The surface covered by the binder is built mostly from helices, with short stretches of loop at their edges. It mixes exposed nonpolar side chains with serines and with charges of both signs. It belongs to an anti-sigma factor antagonist from an unclassified member of the Bacteroidota, and the sequence used here may be a single domain of that protein.

Target sequence: MEIKTEKRDSVVILSVSGRIDVNISTQLEKEVVSNIESNNINIIVDCTNLDYISSSGLRVLLLGLKKTTALKGNFILCNLNKNIAEIFDISGFTSIFKICENVEQAINSLG

The binder is a helical miniprotein of 70 residues.

Starting design: HPSLEEIEEFFEFLDEAQKLMEEYGISEKTFRRFEKLVYKYARETGSHKKAIKKGEKRLKRLIEIQKALQ

The two are predicted to dock like this:
Amino acid sequence: MEIKTEKRDSVVILSVSGRIDVNISTQLEKEVVSNIESNNINIIVDCTNLDYISSSGLRVLLLGLKKTTALKGNFILCNLNKNIAEIFDISGFTSIFKICENVEQAINSLG
Amino acid sequence: HPSLEEIEEFFEFLDEAQKLMEEYGISEKTFRRFEKLVYKYARETGSHKKAIKKGEKRLKRLIEIQKALQ
């Protein structure tokens, strides 16, 4: 299972693992949108086991950021491996996303 | 550093390129090599817009070659 959802009080943790190709990106979008539509506007994306993410998957993350920001929520990424972190740096994600080292740091940043 | 709109354009380009390559039967492996090349363009030029422009030229050649093989 490439996408797992866990609810903790006021946040939703979306754990993404393995390879997020075009087809899995559609599933990720549905999870992000359904959570936001259910008033879960504080979303943490846990990338611990993420090995690859397609451009469509990266656009889903941008969509999630835009939607949660519009609702005064939060969209936080964490546990990026070296390869994923490099892609995010080159693409400019590091200047627009909040990126934490791990899930607990991300939760704590919300206060 | 790039604006949100430039970042969105960059990933929209890569997503559309992947869909176009898939439509023409170009392998996922070839797309990944193309994707790495576009990221290299972005690093070397320091510009998402220039990387897209160079990527568009490369994409057009890849599609033309694939059409000729069909």
């Amino acid at each position: 299972m490439e996408i797992k959802t866990e609810k903790r009080d006021s946040v939703v943790i979306l754990s993404v693992s393995g390879r997020i190709d075009v087809n899995i990106s559609t599933q990720l979008e549905k999870e992000v949108v359904s959570n936001i539509e259910s008033n879960n506007i504080n979303i943490i994306v846990d990338c611990t086991n993420l090995d690859y993410i397609s451009s469509s998957g990266l656009r889903v993350l941008l969509l999630g950021l835009k939607k949660t920001t519009a609702l005064k929520g939060n969209f936080i990424l964490c546990n990026l491996n070296k390869n994923i972190a490099e892609i995010f740096d080159i693409s400019g994600f590091t200047s627009i996303f909040k990126i934490c080292e791990n899930v607990e740091q991300a939760i704590n940043s919300l206060g | 550093h790039p604006s949100l709109e430039e970042i969105e354009e960059f990933f929209e380009f890569l997503d559309e390129a992947q869909k176009l390559m898939e439509e023409y039967g170009i392998s996922e492996k070839t797309f990944r090599r193309f994707e790495k090349l576009v990221y290299k363009y972005a690093r070397e030029t320091g510009s998402h817009k220039k990387a897209i422009k160079k990527g568009e030229k490369r994409l057009k050649r890849l599609i033309e070659i694939q059409k000729a093989l069909q």

All structures and outcomes below are computed, so the effects are plausible predictions that no measurement has verified. Each step mutates the template, meaning the best design so far, and is compared with it. At the outset, the model cannot place the binder on the target with confidence.

## Step 1: D15E

D15E lengthens an acidic side chain in the binder's first helix, where no contacts can yet be assigned. The variant is predicted to bind about as well as the template and is set aside. Its placement is just as uncertain.

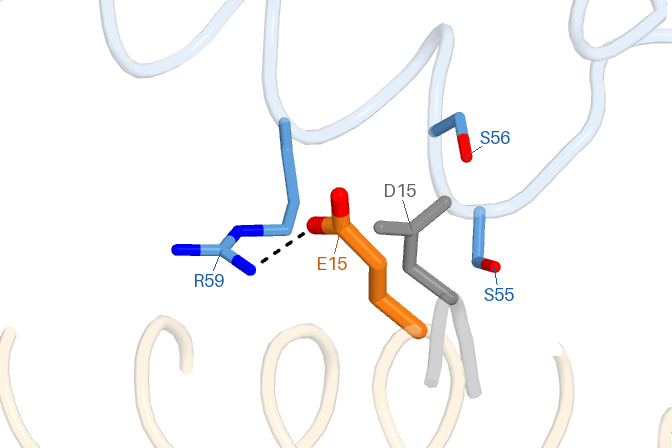
D15E with target S55, S56 and R59, showing the old side chain in gray, the new one in orange and the target's residues in blue. Each close-up shows one of several predicted models, with close polar atoms joined by dashes; only those that persist from model to model count as bonds in the text.

## Step 2: P2M

P2M replaces a rigid proline in the binder's N-terminal loop, with no established target partner, by a flexible methionine. The score is essentially unchanged, and the template stays. There is still no reliable binding mode.

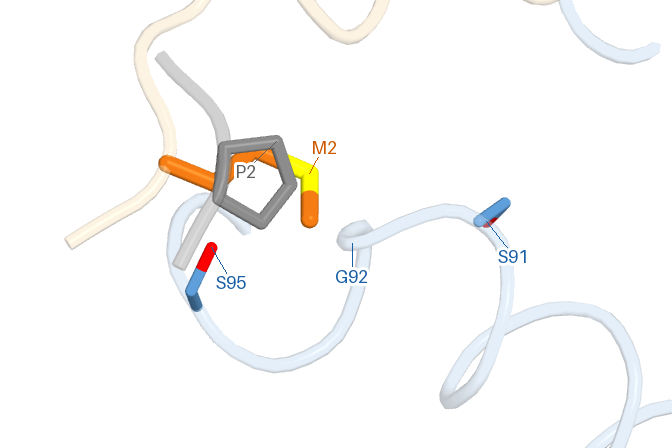
P2M with target S91, G92 and S95.

## Step 3: E8D, E28A and R43M

E8D shortens an acid in the first helix, while E28A and R43M remove charges from the second. None of the old residues has a dependable contact. Together the mutations make no appreciable difference to predicted binding, and all are dropped. With the complex still undefined, little can be learned about any one of them.

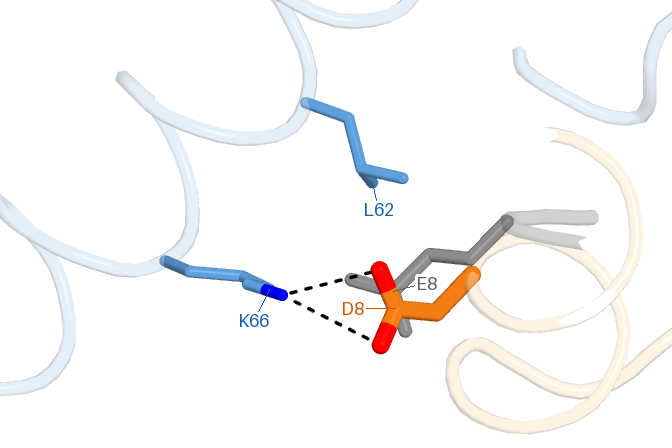
E8D with target L62 and K66.

## Step 4: E12W

E12W puts a large aromatic ring in place of a first-helix glutamate whose contacts are unknown. The variant is neither a better nor a poorer predicted binder, and it is not kept. The added bulk does not settle the binder onto the target.

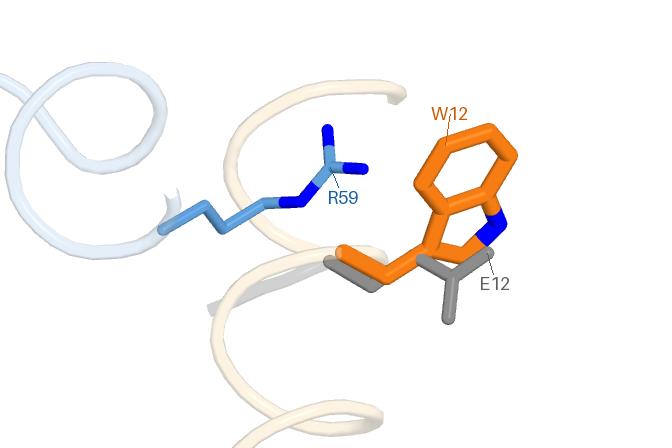
E12W with target R59.

## Step 5: L14M

L14M exchanges a branched nonpolar side chain in the first helix for an unbranched one. The leucine has no assignable contact. The modelled interface improves greatly, and the variant becomes the template.

The binder now takes up a defined position, with M14 against target S55. Methionine's flexibility may let it fit where leucine cannot, although this modest contact hardly explains so large a gain.

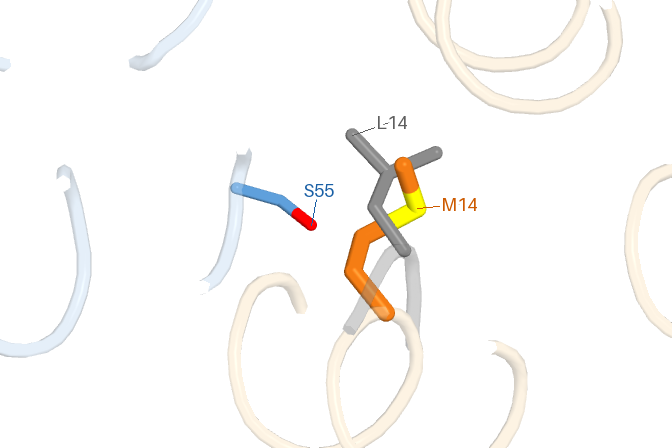
L14M with target S55.

## Step 6: E35A

E35A cuts a glutamate in the second helix back to a methyl group. In the template, binder E35 forms hydrogen bonds with target Y52 and with both the side chain and backbone of target S55. The variant is predicted to bind far worse and is discarded.

The model can no longer place the binder confidently. Alanine's side chain cannot accept hydrogen bonds, and their loss probably removes an anchor that orients the whole binder.

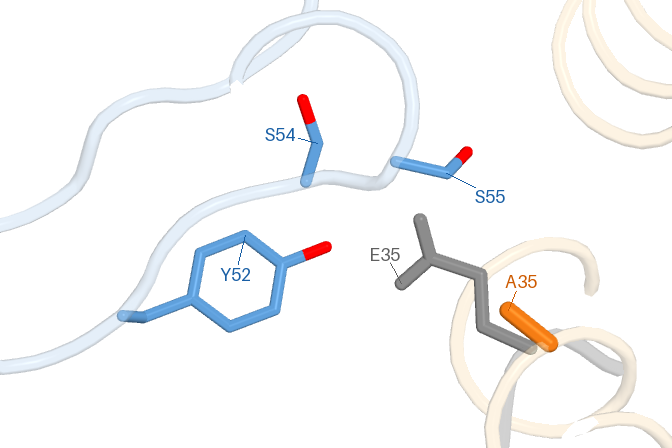
E35A, laid onto the earlier design's pose, with target Y52, S54 and S55.

## Step 7: H48R

H48R alters a residue in the third helix that rests against target S91 and forms a hydrogen bond to the backbone of target I90. The variant is inferior by the score, so histidine stays.

The binding mode becomes uncertain again. Arginine can also donate hydrogen bonds, but its longer, charged side chain may fit poorly where a compact ring approaches the target's backbone.

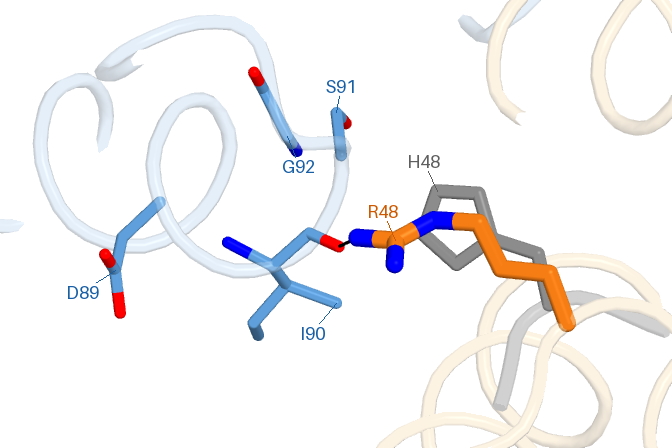
H48R with target D89, I90, S91 and G92.

## Step 8: R43K

R43K keeps a positive charge in the second helix while making the charged group smaller. The arginine lies against target I90. The mutation is predicted to stabilize the complex and is carried forward.

K43 retains the contact with I90 and adds a salt bridge to target E86. Lysine seems well suited to this border between nonpolar and acidic surface, since its carbon chain can cover one while its amino group meets the other. Elsewhere, binder H1 and P2 settle against target S95 and G92, respectively, which may also contribute.

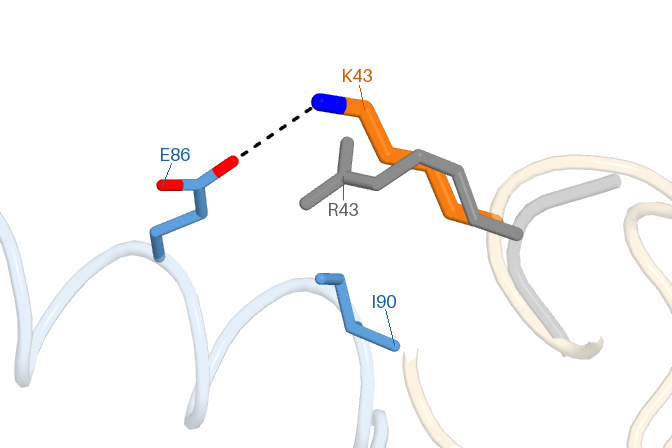
R43K with target E86 and I90.

## Step 9: G55A

G55A adds a methyl group to the binder's third helix, at a glycine with no consistent target contact. The result is a better predicted binder, which becomes the template.

A55 also stays clear of the target, although binder E28 gains a hydrogen bond to the backbone of target V22. The benefit is presumably indirect: alanine favors helices more than glycine does and may steady the binder's fold.

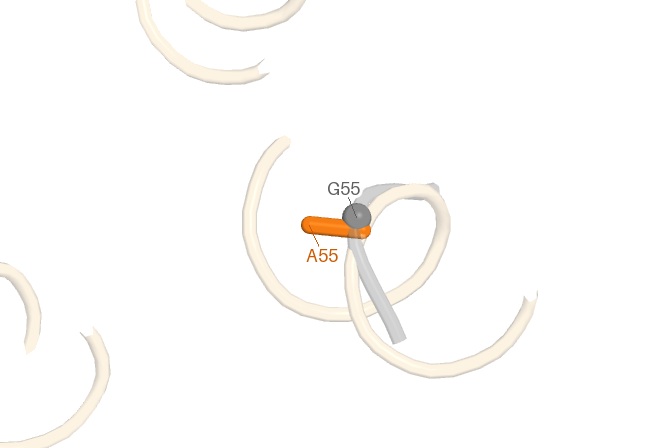
G55A, with no target residue close enough to be drawn.

## Step 10: R32E

R32E reverses a charge in the second helix. The arginine leans on target Y52 and lies near target R19, another positive residue. The variant is superior by the score and is adopted.

E32 keeps the contact with Y52 and forms a salt bridge with R19. Turning repulsion into attraction is the likely reason for the gain. A salt bridge also appears between binder E12 and target R59.

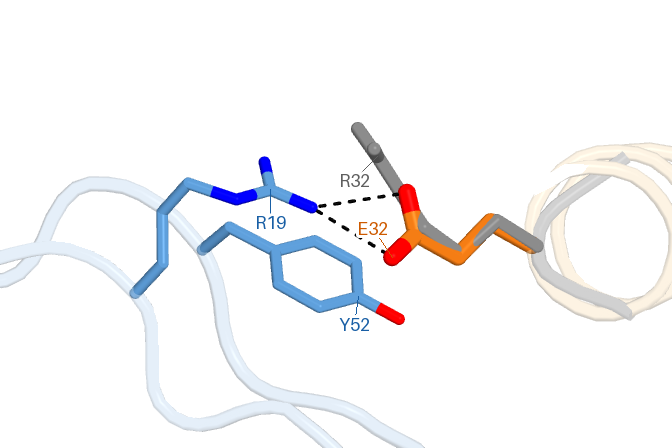
R32E with target R19 and Y52.

## Step 11: L4M

L4M changes a leucine near the start of the first helix that only grazes target L62 and I96. Predicted binding stays about level, and the template keeps its leucine.

M4 lies more fully against both target residues. The extra packing may be offset by the cost of immobilizing a flexible side chain.

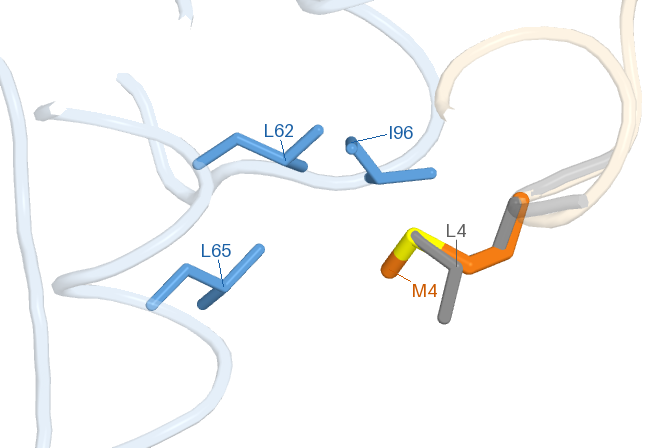
L4M with target L62, L65 and I96.

## Step 12: E12D, E28L and A42L

E12D shortens the first-helix acid paired with target R59. In the second helix, E28L replaces a glutamate that touches target D21 and V22 and hydrogen-bonds to the V22 backbone, with its charge close to the like charge of D21. A42L, in the same helix, enlarges an alanine that scarcely reaches target I90. The variant is predicted to bind better, and all three mutations enter the template.

D12 preserves the salt bridge. L28 gives up the hydrogen bond but still covers D21 and V22, now without repulsion, and L42 makes firm contact with I90. Elsewhere, binder H48 shifts its hydrogen bond from the backbone of target I90 to that of S91, binder Y39 leaves I90, and binder P2 leaves target G92. Relieved repulsion and added nonpolar packing are both plausible causes, but the gain cannot be assigned to any single mutation.

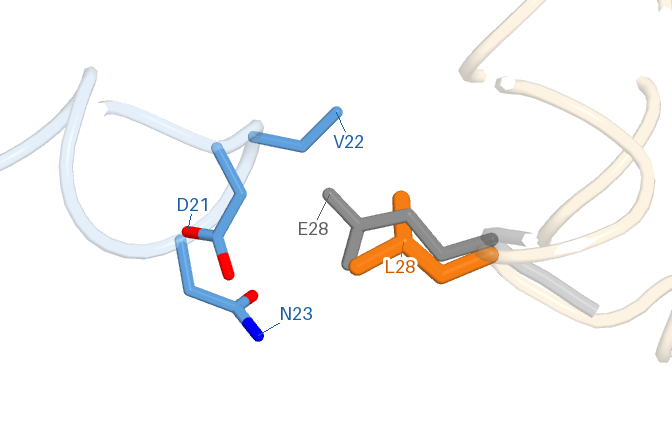
E28L with target D21, V22 and N23.

## Step 13: E35Q

E35Q substitutes a neutral amide of nearly the same shape for the acid that hydrogen-bonds to target Y52 and S55 and lies against S54 and S55. The modelled interface deteriorates, and glutamate is retained.

Q35 makes the same contacts, including the bond to the S55 backbone, so these alone do not explain the decline. A charged carboxylate may simply accept stronger hydrogen bonds from the target's hydroxyl and backbone NH groups.

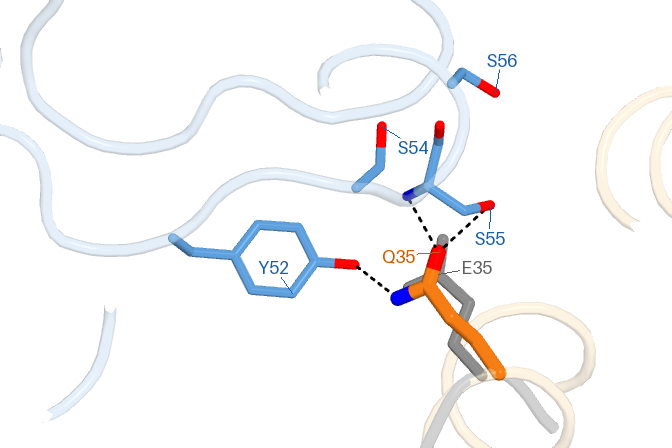
E35Q with target Y52, S54, S55 and S56.

## Step 14: E32D

E32D removes a methylene group from the binder acid that pairs with target R19 and rests on Y52. This variant is a poorer predicted binder and is set aside.

D32 loses the salt bridge and only brushes Y52. Binder L28 also parts from target D21, and binder Y39 from target I87. Negative charge is apparently insufficient here without the reach of glutamate.

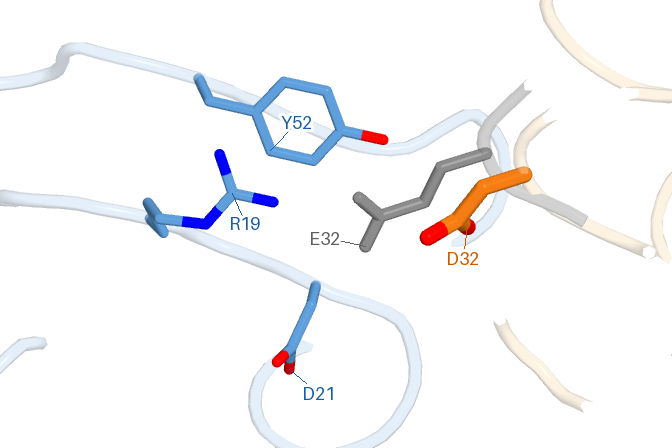
E32D with target R19, D21 and Y52.

## Step 15: L28Y

L28Y introduces an aromatic ring where the binder's leucine covers target D21 and V22. The mutation is predicted to destabilize the complex, so leucine remains.

Y28 touches both residues and forms a hydrogen bond to the V22 backbone, but binder F31 loses its contact with V22. The larger side chain may disturb neighboring packing enough to outweigh the new bond.

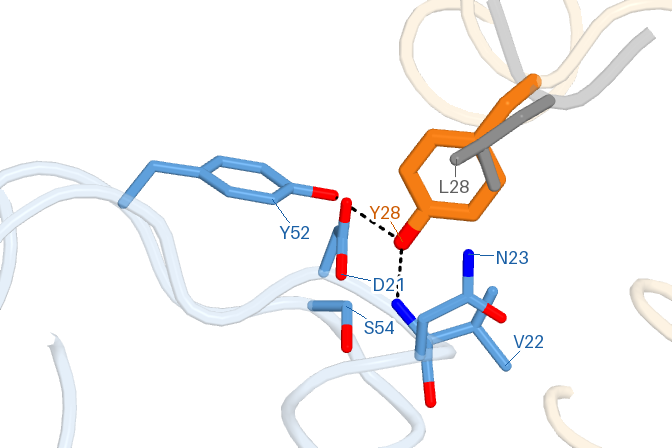
L28Y with target D21, V22, N23, Y52 and S54.

## Step 16: D15F

D15F replaces a first-helix aspartate that lies against target R59 and forms a salt bridge with it. The score hardly moves, and the template is unchanged.

F15 still contacts R59, without the salt bridge. Aromatic packing against arginine may compensate, and binder D12 remains available to balance the charge.

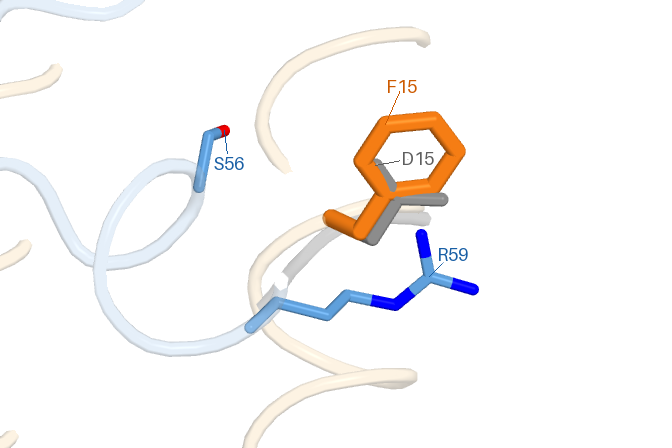
D15F with target S56 and R59.

## Step 17: E35M

E35M installs a nonpolar side chain of similar length in place of the glutamate that hydrogen-bonds to target Y52 and S55 and touches S54. The variant is far inferior by the score and is discarded.

M35 lies against Y52, S54 and S55 but makes none of the hydrogen bonds, and binder L28 loses contact with target D21. Covering these polar groups without satisfying them is probably costly. This fits the other variants at position 35: glutamine keeps the bonds and suffers less, while alanine and methionine lose them and suffer greatly.

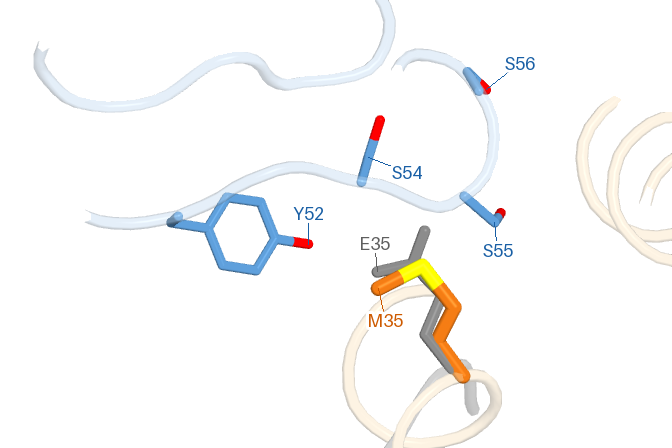
E35M with target Y52, S54, S55 and S56.

## The resulting design

The best design is the template from step 12, carrying E12D, L14M, E28L, R32E, A42L, R43K and G55A. It is predicted to bind far better than the starting design, and its interface is modelled with confidence.

Final design: HPSLEEIEEFFDFMDEAQKLMEEYGISLKTFERFEKLVYKYLKETGSHKKAIKKAEKRLKRLIEIQKALQ

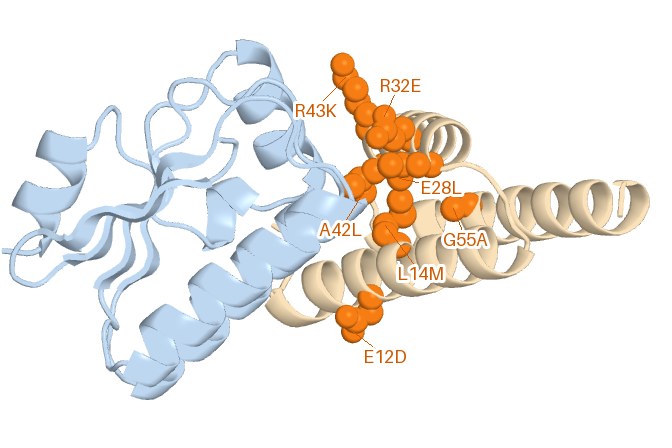
The whole final complex, with the target in pale blue, the binder in pale orange and the side chains that differ from the start as orange spheres.

## What the target asks of a binder

The predictions favor a polar anchor flanked by nonpolar packing and complementary charges. The anchor is binder E35, hydrogen-bonded to target Y52 and S55, with methionine preferred over leucine at binder position 14, also against S55. Binder position 32 calls for an acid long enough to reach target R19, position 43 for a lysine spanning target I90 and E86, and position 48 for histidine near the target's backbone. Away from the interface, binder position 55 does better with alanine than glycine.

In the final model, binder I7 and F11 cover the nonpolar surface around target F93, L28 and F31 meet target V22, and Y39 and L42 meet target I87 and I90, respectively. Binder E8 pairs with target K66, and D12 and D15 with target R59. Most of these contacts were not tested individually, though position 15 tolerates phenylalanine.

The predictions argue against neutral or nonpolar replacements for binder E35, a positive charge or a shortened acid at position 32, arginine at position 48 and tyrosine at position 28. Extra contact alone, as with methionine at binder position 4, need not improve predicted binding.